# Mutating a nanobody against a Candida glabrata protein

The nanobody covered a surface where helices, strands and loops of its target meet, mixing hydrophobic side chains with polar and charged ones. The target is a protein encoded on chromosome L of Candida glabrata (Nakaseomyces) strain CBS138. All structures and effects described here came from computation, not from experiment.

Target sequence: MEYKDLLRVSDFIGSTLFIEIDDDRSLQGILVAVDCQMNLLLDHVHEHTKSIGSRTLGLVSVPQYTIKNIKISQAKFNALVDFKKELQRNIV

Starting nanobody: QVQLVESGGGLVQAGGSLKVSCAASGRTFSIKLMAWFRQAPGKEREFVSGISRSGSTYYADSVKGRFTISRDNTKNTVSLQMDSLKPEDTAVYYCAAALFLFGDYMPEGLFDYWGQGTQVTVSS

Predicted starting complex, target first:
Amino acid sequence: MEYKDLLRVSDFIGSTLFIEIDDDRSLQGILVAVDCQMNLLLDHVHEHTKSIGSRTLGLVSVPQYTIKNIKISQAKFNALVDFKKELQRNIV
Amino acid sequence: QVQLVESGGGLVQAGGSLKVSCAASGRTFSIKLMAWFRQAPGKEREFVSGISRSGSTYYADSVKGRFTISRDNTKNTVSLQMDSLKPEDTAVYYCAAALFLFGDYMPEGLFDYWGQGTQVTVSS
């Protein structure tokens, strides 16, 4: 039985993600790639560590196993869903 | 790679109870969330319940208070206890696994691995 995929992780490429690493660390950055092991490559990364504060990083590869949670704004998520629906409706 | 196998489906009368189970094998350490989806004839597949690696549980509004998800980490098994069953609960129930948590968003396209499904039929 097949189902329609609305969104996959690769559909978030170009979106700003908020990534929870542990209770003390989080990352904010733009998703630019996903590898075959589902590791995420983020650019324009800001890292926040409760004990240290914030710092700016450039391009960061984030191993899949280290990621506790991923957040995206509701507005961006809704826009991606709407775009995906329009694309599927226009497939010839 | 992860494999998921459902079991425990069947026929039950309205008001009855049924437990479905999902056994995961393979690279189970990578799994962040296991969930149940269901698809009734002529309907789109919908999220039913999920449980994260940390033990947080999630339920669709239509099943809250009636269904209970649990996990046995020693057996890599997730179970869904379904009580007070209604004919509207009739569906194929699918086990699914995701490599990421996205807060409380449970779109089916973010689940990377799927079982073959088990039929649950609730008669009146």
């Amino acid at each position: 039985m097949e189902y329609k995929d609305l969104l996959r992780v690769s559909d978030f490429i170009g979106s700003t993600l908020f990534i929870e690493i542990d209770d003390d660390r989080s990352l904010q950055g733009i998703l630019v790639a996903v590898d075959c092991q589902m590791n995420l490559l983020l650019d324009h990364v800001h890292e926040h560590t409760k004990s240290i504060g914030s710092r700016t990083l450039g391009l960061v590869s984030v191993p899949q196993y280290t990621i506790k949670n991923i957040k995206i704004s509701q507005a961006k998520f809704n826009a991606l869903v709407d775009f995906k629906k329009e694309l599927q409706r226009n497939i010839v | 790679q992860v494999q998921l196998v459902e079991s425990g489906g069947g026929l039950v009368q309205a008001g009855g109870s049924l437990k479905v189970s999902c056994a995961a094998s393979g690279r189970t350490f990578s799994i962040k969330l296991m969930a149940w989806f269901r698809q009734a004839p002529g309907k789109e597949r919908e999220f039913v319940s999920g449980i994260s690696r940390s033990g947080s549980t999630y339920y669709a509004d239509s099943v809250k208070g009636r269904f209970t998800i649990s996990r046995d980490n020693t057996k890599n098994t997730v179970s869904l206890q379904m009580d007070s069953l209604k004919p509207e609960d009739t569906a194929v129930y699918y086990c699914a696994a995701a490599l990421f948590l996205f807060g409380d968003y449970m779109p089916e396209g973010l689940f990377d691995y799927w079982g073959q499904g088990t039929q649950v039929t609730v008669s009146s």

Residues are numbered sequentially along each chain, without an antibody numbering scheme. The binder's CDR3 initially reached target residues including Val9, Phe12, Met38, Ile70 and Phe77, while CDR1 met Gln64 and Tyr65. Each variant was built on the current lead, the best design so far, and compared with it.

## P107V

P107V was predicted to bind more tightly and became the current lead. Pro107 in CDR3 had made no stable contact, whereas valine rested against target Lys4, Asp5 and Phe77. Binder Gly103 also gained a backbone hydrogen bond with target Ile70, so replacing the rigid proline may have helped the loop settle.

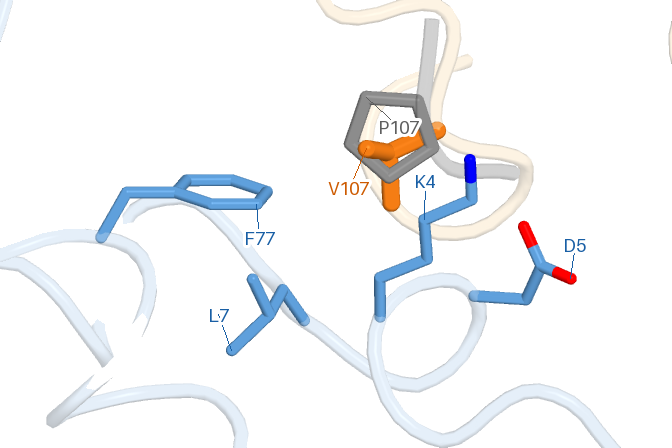
P107V near target Lys4, Asp5 and Phe77, with the old side chain gray, the new one orange and target residues blue. These views use one predicted model apiece and draw its polar contacts as dashes; the text goes by what most predictions agree on, which may be fewer bonds.

## F102N

F102N was predicted to be severely damaging. The CDR3 phenylalanine had nestled against target Val9, Phe12 and Ile70; with asparagine, no reliable binding pose emerged. A small polar amide probably could not cover this hydrophobic patch.

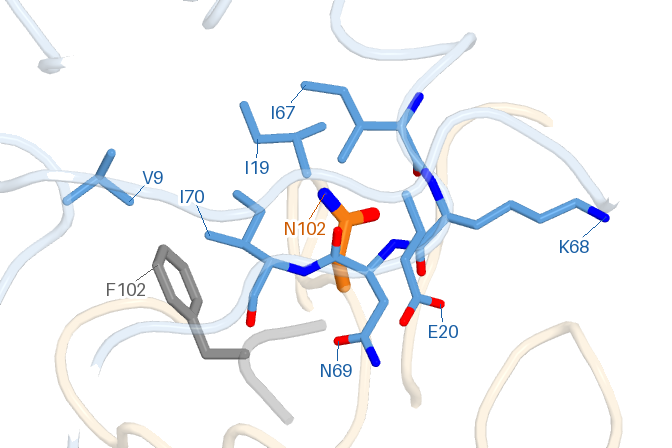
F102N overlaid on the earlier pose, near target Val9 and Ile70.

## L110V

Shortening this CDR3 side chain with L110V was expected to reduce affinity. Valine kept leucine's contacts with target Arg8, Val9 and Phe12 and added Leu7, but the pose moved, and binder Val107 lost target Asp5 and Phe77. Leucine may have supported the loop better.

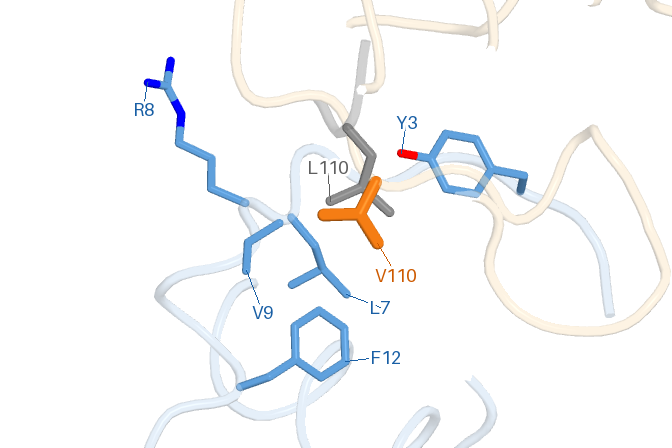
L110V beside target Leu7, Arg8, Val9 and Phe12.

## F102Y+Y105D

F102Y+Y105D, both in CDR3, was predicted to bind worse. Tyr102 retained target Phe12 and Ile70 but lost Val9, while Asp105 gave up tyrosine's contacts with target Gln74 and Phe77. New salt bridges in a shifted pose did not compensate. Both mutations added polarity near hydrophobic surface, and either could have been responsible.

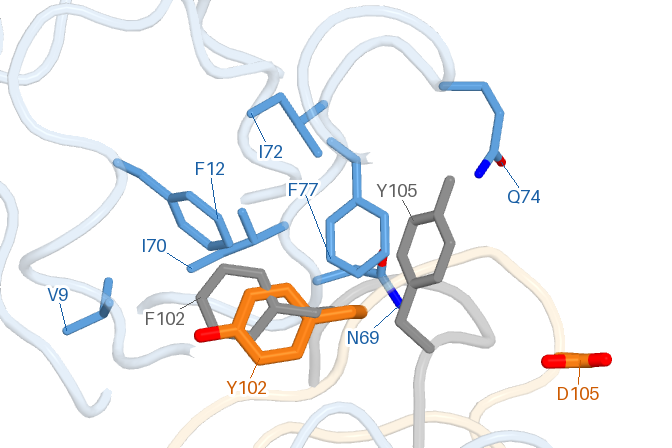
F102Y+Y105D near target Val9, Phe12, Ile70, Gln74 and Phe77.

## S30N

In CDR1, S30N was predicted to be tolerated, with little change, and was not kept. Asparagine added some contact with target Gln64 and preserved serine's hydrogen bond to it, which used the binder's backbone and so needed no particular side chain.

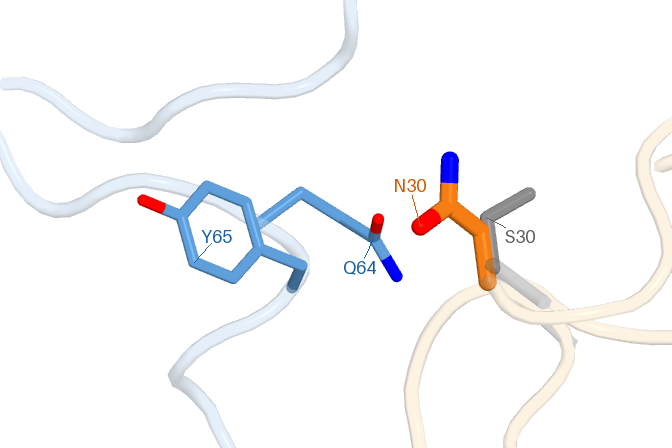
S30N next to target Gln64 and Tyr65.

## G103S+V107F

G103S+V107F was expected to enhance affinity and became the current lead. Ser103 added a side-chain hydrogen bond to target Asn69, although glycine's backbone bond with Ile70 disappeared. Phe107 kept target Lys4 and Phe77 and traded Asp5 for the hydrophobic Leu7 and Phe12. Either mutation, or both, could explain the gain.

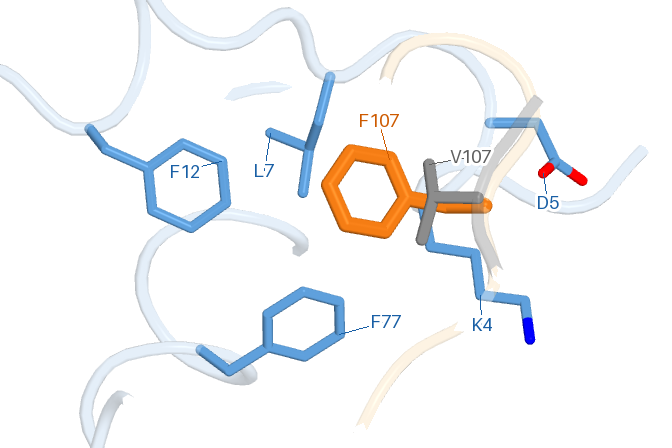
V107F among target Lys4, Leu7, Phe12 and Phe77.

## E108R

The CDR3 charge reversal E108R was predicted to bind far more weakly. Glu108 had lain against target Asp5, hydrogen bonding through its backbone despite their like charges. Arginine might seem a better partner, yet it only grazed Asp5, the pose shifted, and binder Lys32 lost target Tyr65. Local fit apparently outweighed charge pairing.

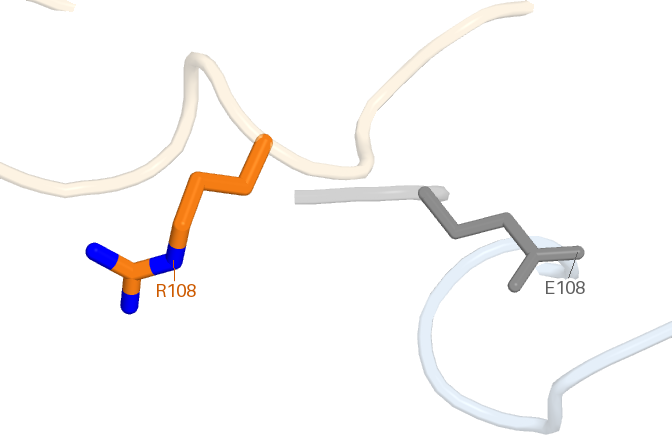
E108R, with the old binder overlaid on the new pose and no target residue near enough to draw.

## Y105I+M106D

Together, Y105I+M106D was predicted to be strongly damaging. Tyr105 had touched target Ile72, Gln74 and Phe77; isoleucine reached only Phe77. Asp106, like the methionine before it, hardly met the target. The pose moved and binder Lys32 lost target Tyr65, but neither mutation could be singled out.

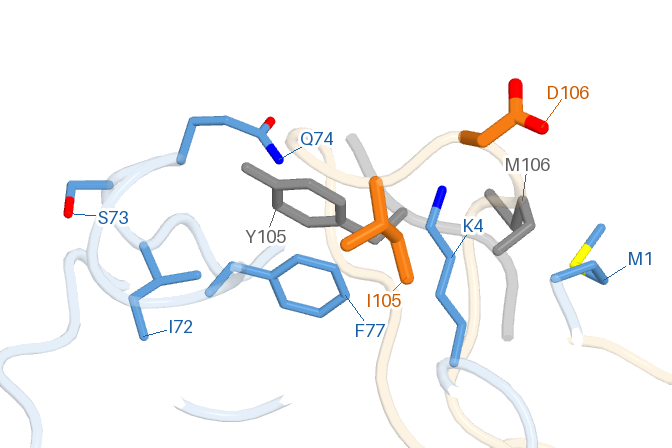
Y105I+M106D near target Met1, Lys4, Ile72, Gln74 and Phe77.

## S103H+Y105H

S103H+Y105H was predicted to bind much worse. His103 exchanged serine's hydrogen bonds to target Asn69 for a backbone bond with Ile70 and contact with Lys71. His105 kept only Phe77 of tyrosine's target partners. Lost bonding and reduced coverage may both have contributed.

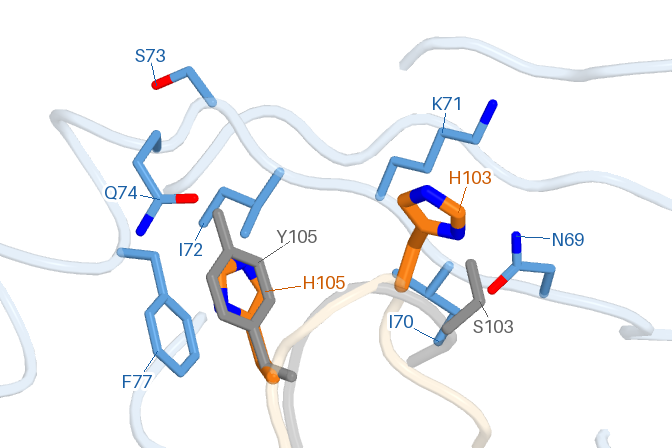
S103H+Y105H along target Asn69, Ile70, Lys71 and Phe77.

## K32E

A large drop in affinity was expected for K32E in CDR1. Lys32 had hydrogen bonded to the backbone of target Tyr65 and Ile67, and glutamate left no credible pose. Lysine can donate hydrogen bonds to backbone carbonyls, whereas a carboxylate would probably be repelled.

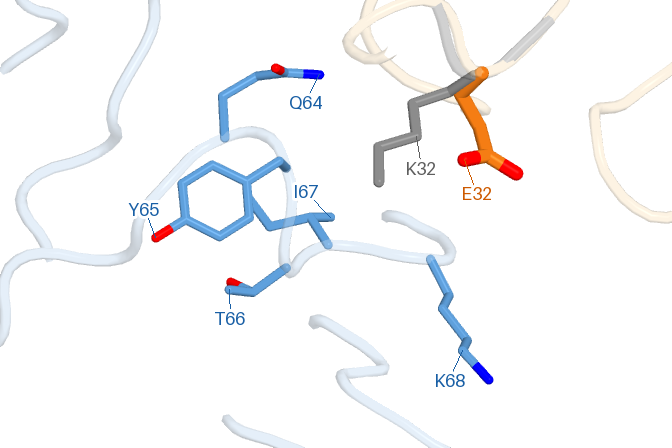
K32E facing target Tyr65 and Ile67.

## S103L

S103L was predicted to bind far more weakly. Leucine touched target Asn69 and Lys71 and made a backbone bond with Ile70, but lost the hydrogen bonds to Asn69. Binder Phe107 also lost target Leu7 and Phe12. As with histidine, bulk here may have unsettled the loop.

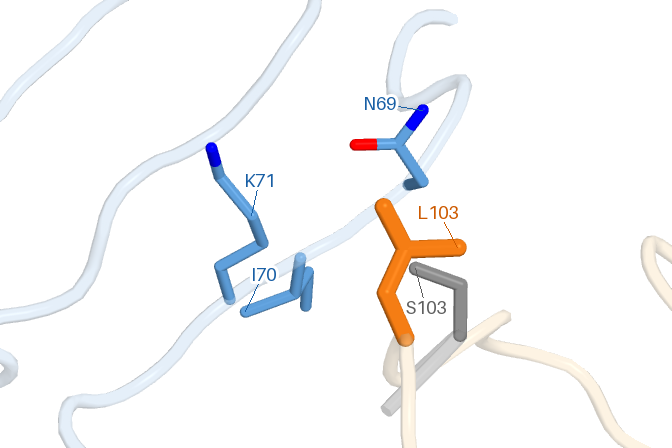
S103L against target Asn69, Ile70 and Lys71.

## S30H+E108N

For S30H+E108N, the prediction was much worse binding. His30 added a hydrogen bond to target Gln64, but Asn108 abandoned Asp5 and merely brushed Phe77 in a shifted pose. The resemblance to E108R suggested that losing Glu108 mattered, although His30 was never tested alone.

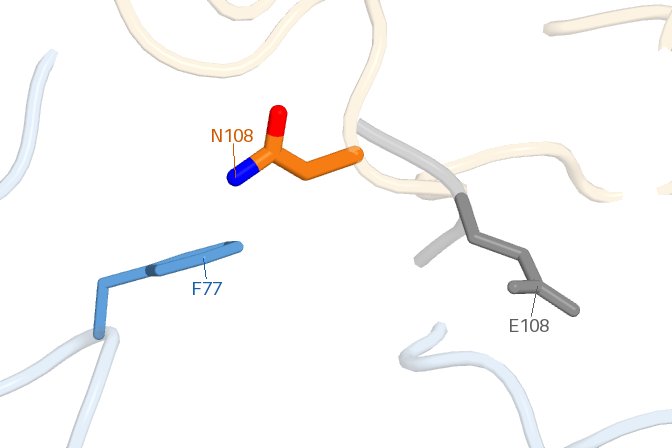
E108N near target Phe77, with the old binder overlaid on the new pose.

## F100L

F100L in CDR3 was predicted to be advantageous and became the current lead. Leucine kept phenylalanine's contacts with target Val9, Met38 and Ile70 but gave up Leu40, Gln64 and Ile67. Meanwhile, binder Leu99 reached target Gln37, and binder Met106 gained a backbone hydrogen bond to target Lys4. The smaller side chain may have let the loop seat better.

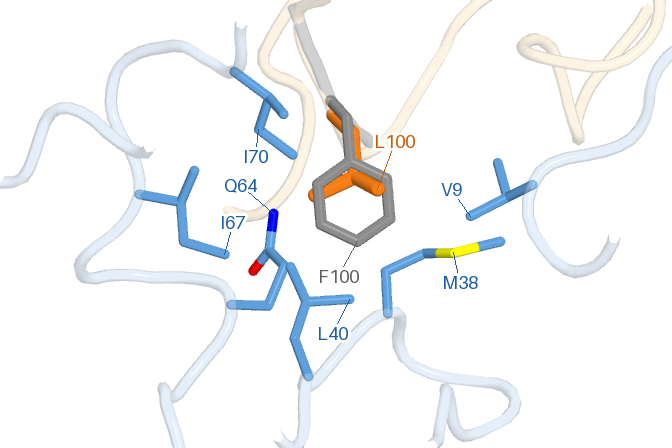
F100L among target Val9, Met38, Leu40, Gln64, Ile67 and Ile70.

## G109D

G109D was expected to reduce affinity. This CDR3 glycine had only skimmed the target, and aspartate formed a salt bridge with target Arg8. However, the binder's Leu99 lost target Gln37 and its Met106 lost the bond to target Lys4, suggesting that the loop depended on glycine's small size or flexibility.

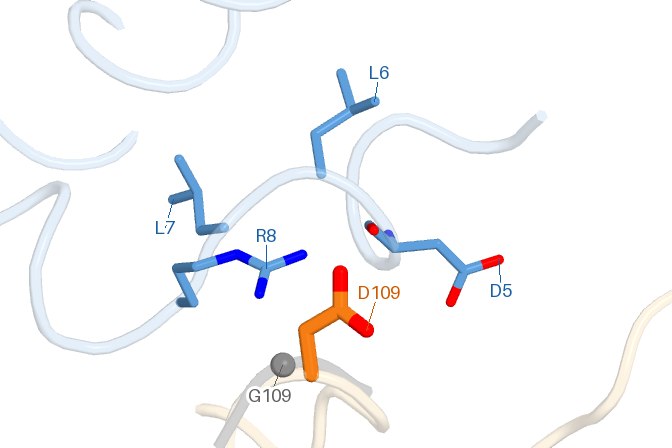
G109D near target Asp5, Leu7 and Arg8.

## Y105V

Y105V was predicted to bind about as well as the current lead, which stayed in place. Valine retained target Ile72 and Phe77 but lost tyrosine's hydrogen bond to Gln74. That bond thus appeared dispensable, and the earlier setback with the similar isoleucine may have owed more to M106D.

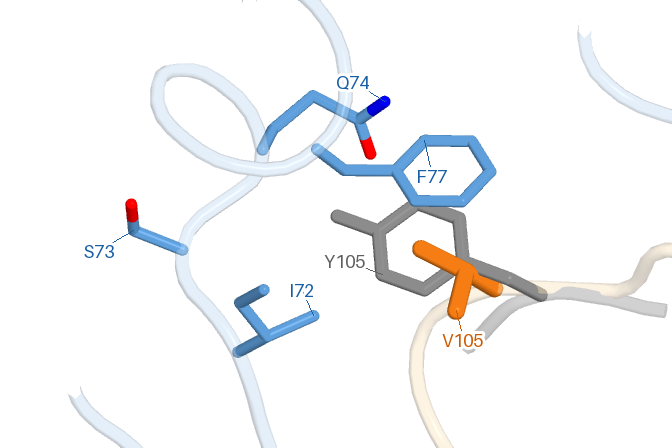
Y105V beside target Ile72, Gln74 and Phe77.

## L99I

The CDR3 mutation L99I was predicted to be highly damaging. Isoleucine kept leucine's contacts with target Met38 and Gln64, including the backbone hydrogen bond, but lost Gln37. That small change did not explain so large an effect; branching near the backbone may have fitted poorly.

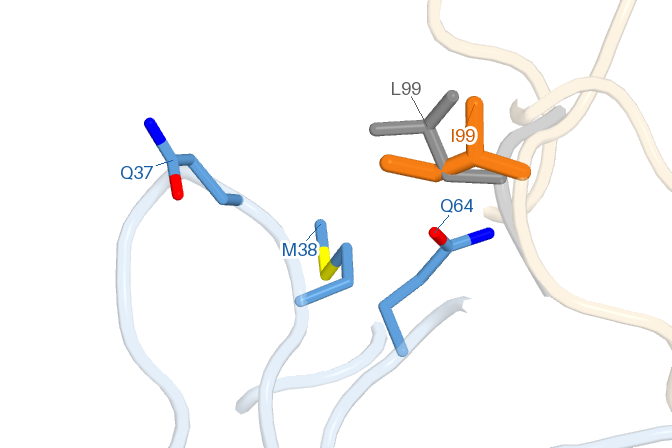
L99I against target Gln37, Met38 and Gln64.

## L99P+S103G

L99P+S103G was expected to reduce affinity sharply. Pro99 still touched target Met38 and hydrogen bonded to Gln64, but lost leucine's side-chain contacts with Gln37 and Gln64. Gly103 lacked serine's side-chain bond to target Asn69. Given L99I, proline was a plausible cause, though the two effects were not separated.

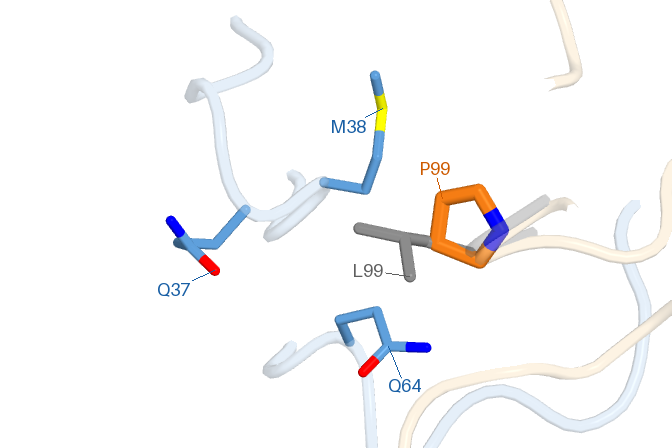
L99P near target Gln37, Met38 and Gln64.

## L101R

L101R in CDR3 was predicted to leave binding essentially unchanged and was not adopted. Like leucine, arginine lay against target Asn69 and made a backbone hydrogen bond with Ile70. The main chain appeared to matter more here than the side chain.

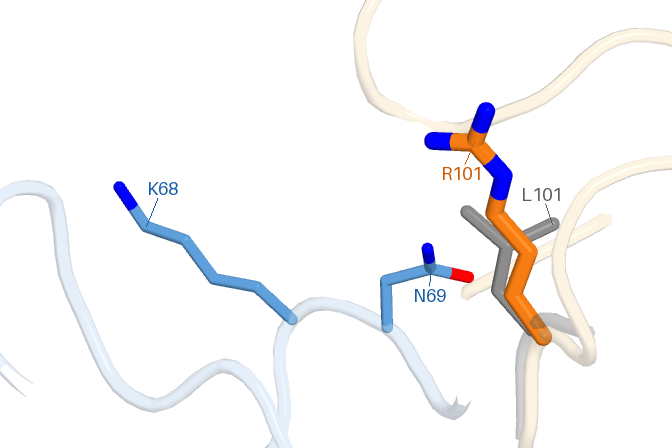
L101R beside target Lys68 and Asn69.

## F107L

With F107L, predicted affinity stayed about the same, and the current lead was retained. Leucine preserved contacts with target Lys4, Leu7 and Phe77 while losing Phe12, so a sizeable hydrophobic side chain seemed sufficient without an aromatic ring.

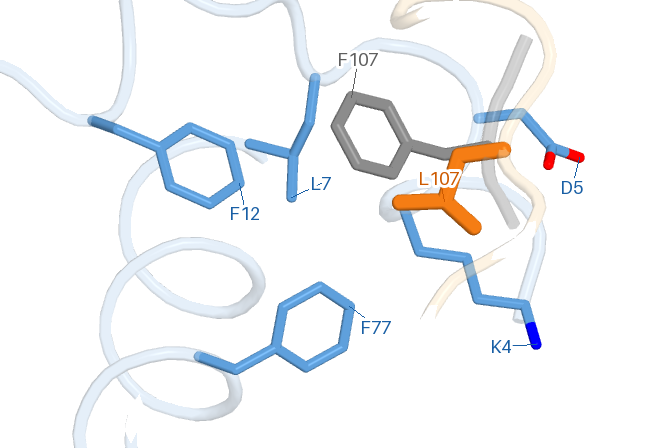
F107L among target Lys4, Leu7, Phe12 and Phe77.

## The final design and what the target favors

The best design carried F100L+G103S+P107F, with position 107 reached by way of valine. It was predicted to bind far more tightly than the starting nanobody, with a confidently modelled interface.

Final nanobody: QVQLVESGGGLVQAGGSLKVSCAASGRTFSIKLMAWFRQAPGKEREFVSGISRSGSTYYADSVKGRFTISRDNTKNTVSLQMDSLKPEDTAVYYCAAALLLFSDYMFEGLFDYWGQGTQVTVSS

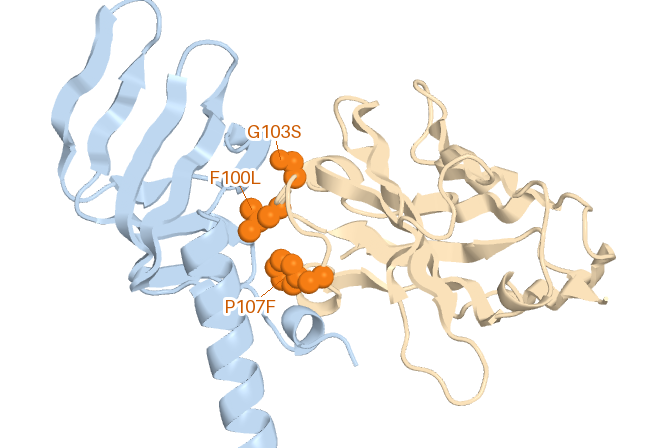
The final complex, with the target pale blue, the binder pale orange and side chains that differ from the start as orange spheres.

The predictions favored a hydrophobic CDR3 shaped to the target: Leu99 against target Gln37 and Met38, Leu100 against Val9, Met38 and Ile70, Phe102 against Phe12 and Ile70, and phenylalanine or leucine at 107 against Lys4, Leu7 and Phe77. Binder position 105 accepted tyrosine or valine beside target Ile72 and Phe77, and leucine was preferred to valine at 110.

Among polar contacts, they favored binder Lys32 facing the target backbone at Tyr65 and Ile67, a small serine at 103 bonding to target Asn69, and Glu108 beside target Asp5. Binder positions 30 and 101, which hydrogen bonded through their backbones, tolerated asparagine and arginine respectively.

The predictions argued against polar replacements at binder position 102, bulk at 103, isoleucine and possibly proline at 99, and charge reversal at 32. Charges that looked complementary, at 108 and 109, also lowered predicted affinity, so preserving the fit of the whole loop appeared to matter more than adding a salt bridge.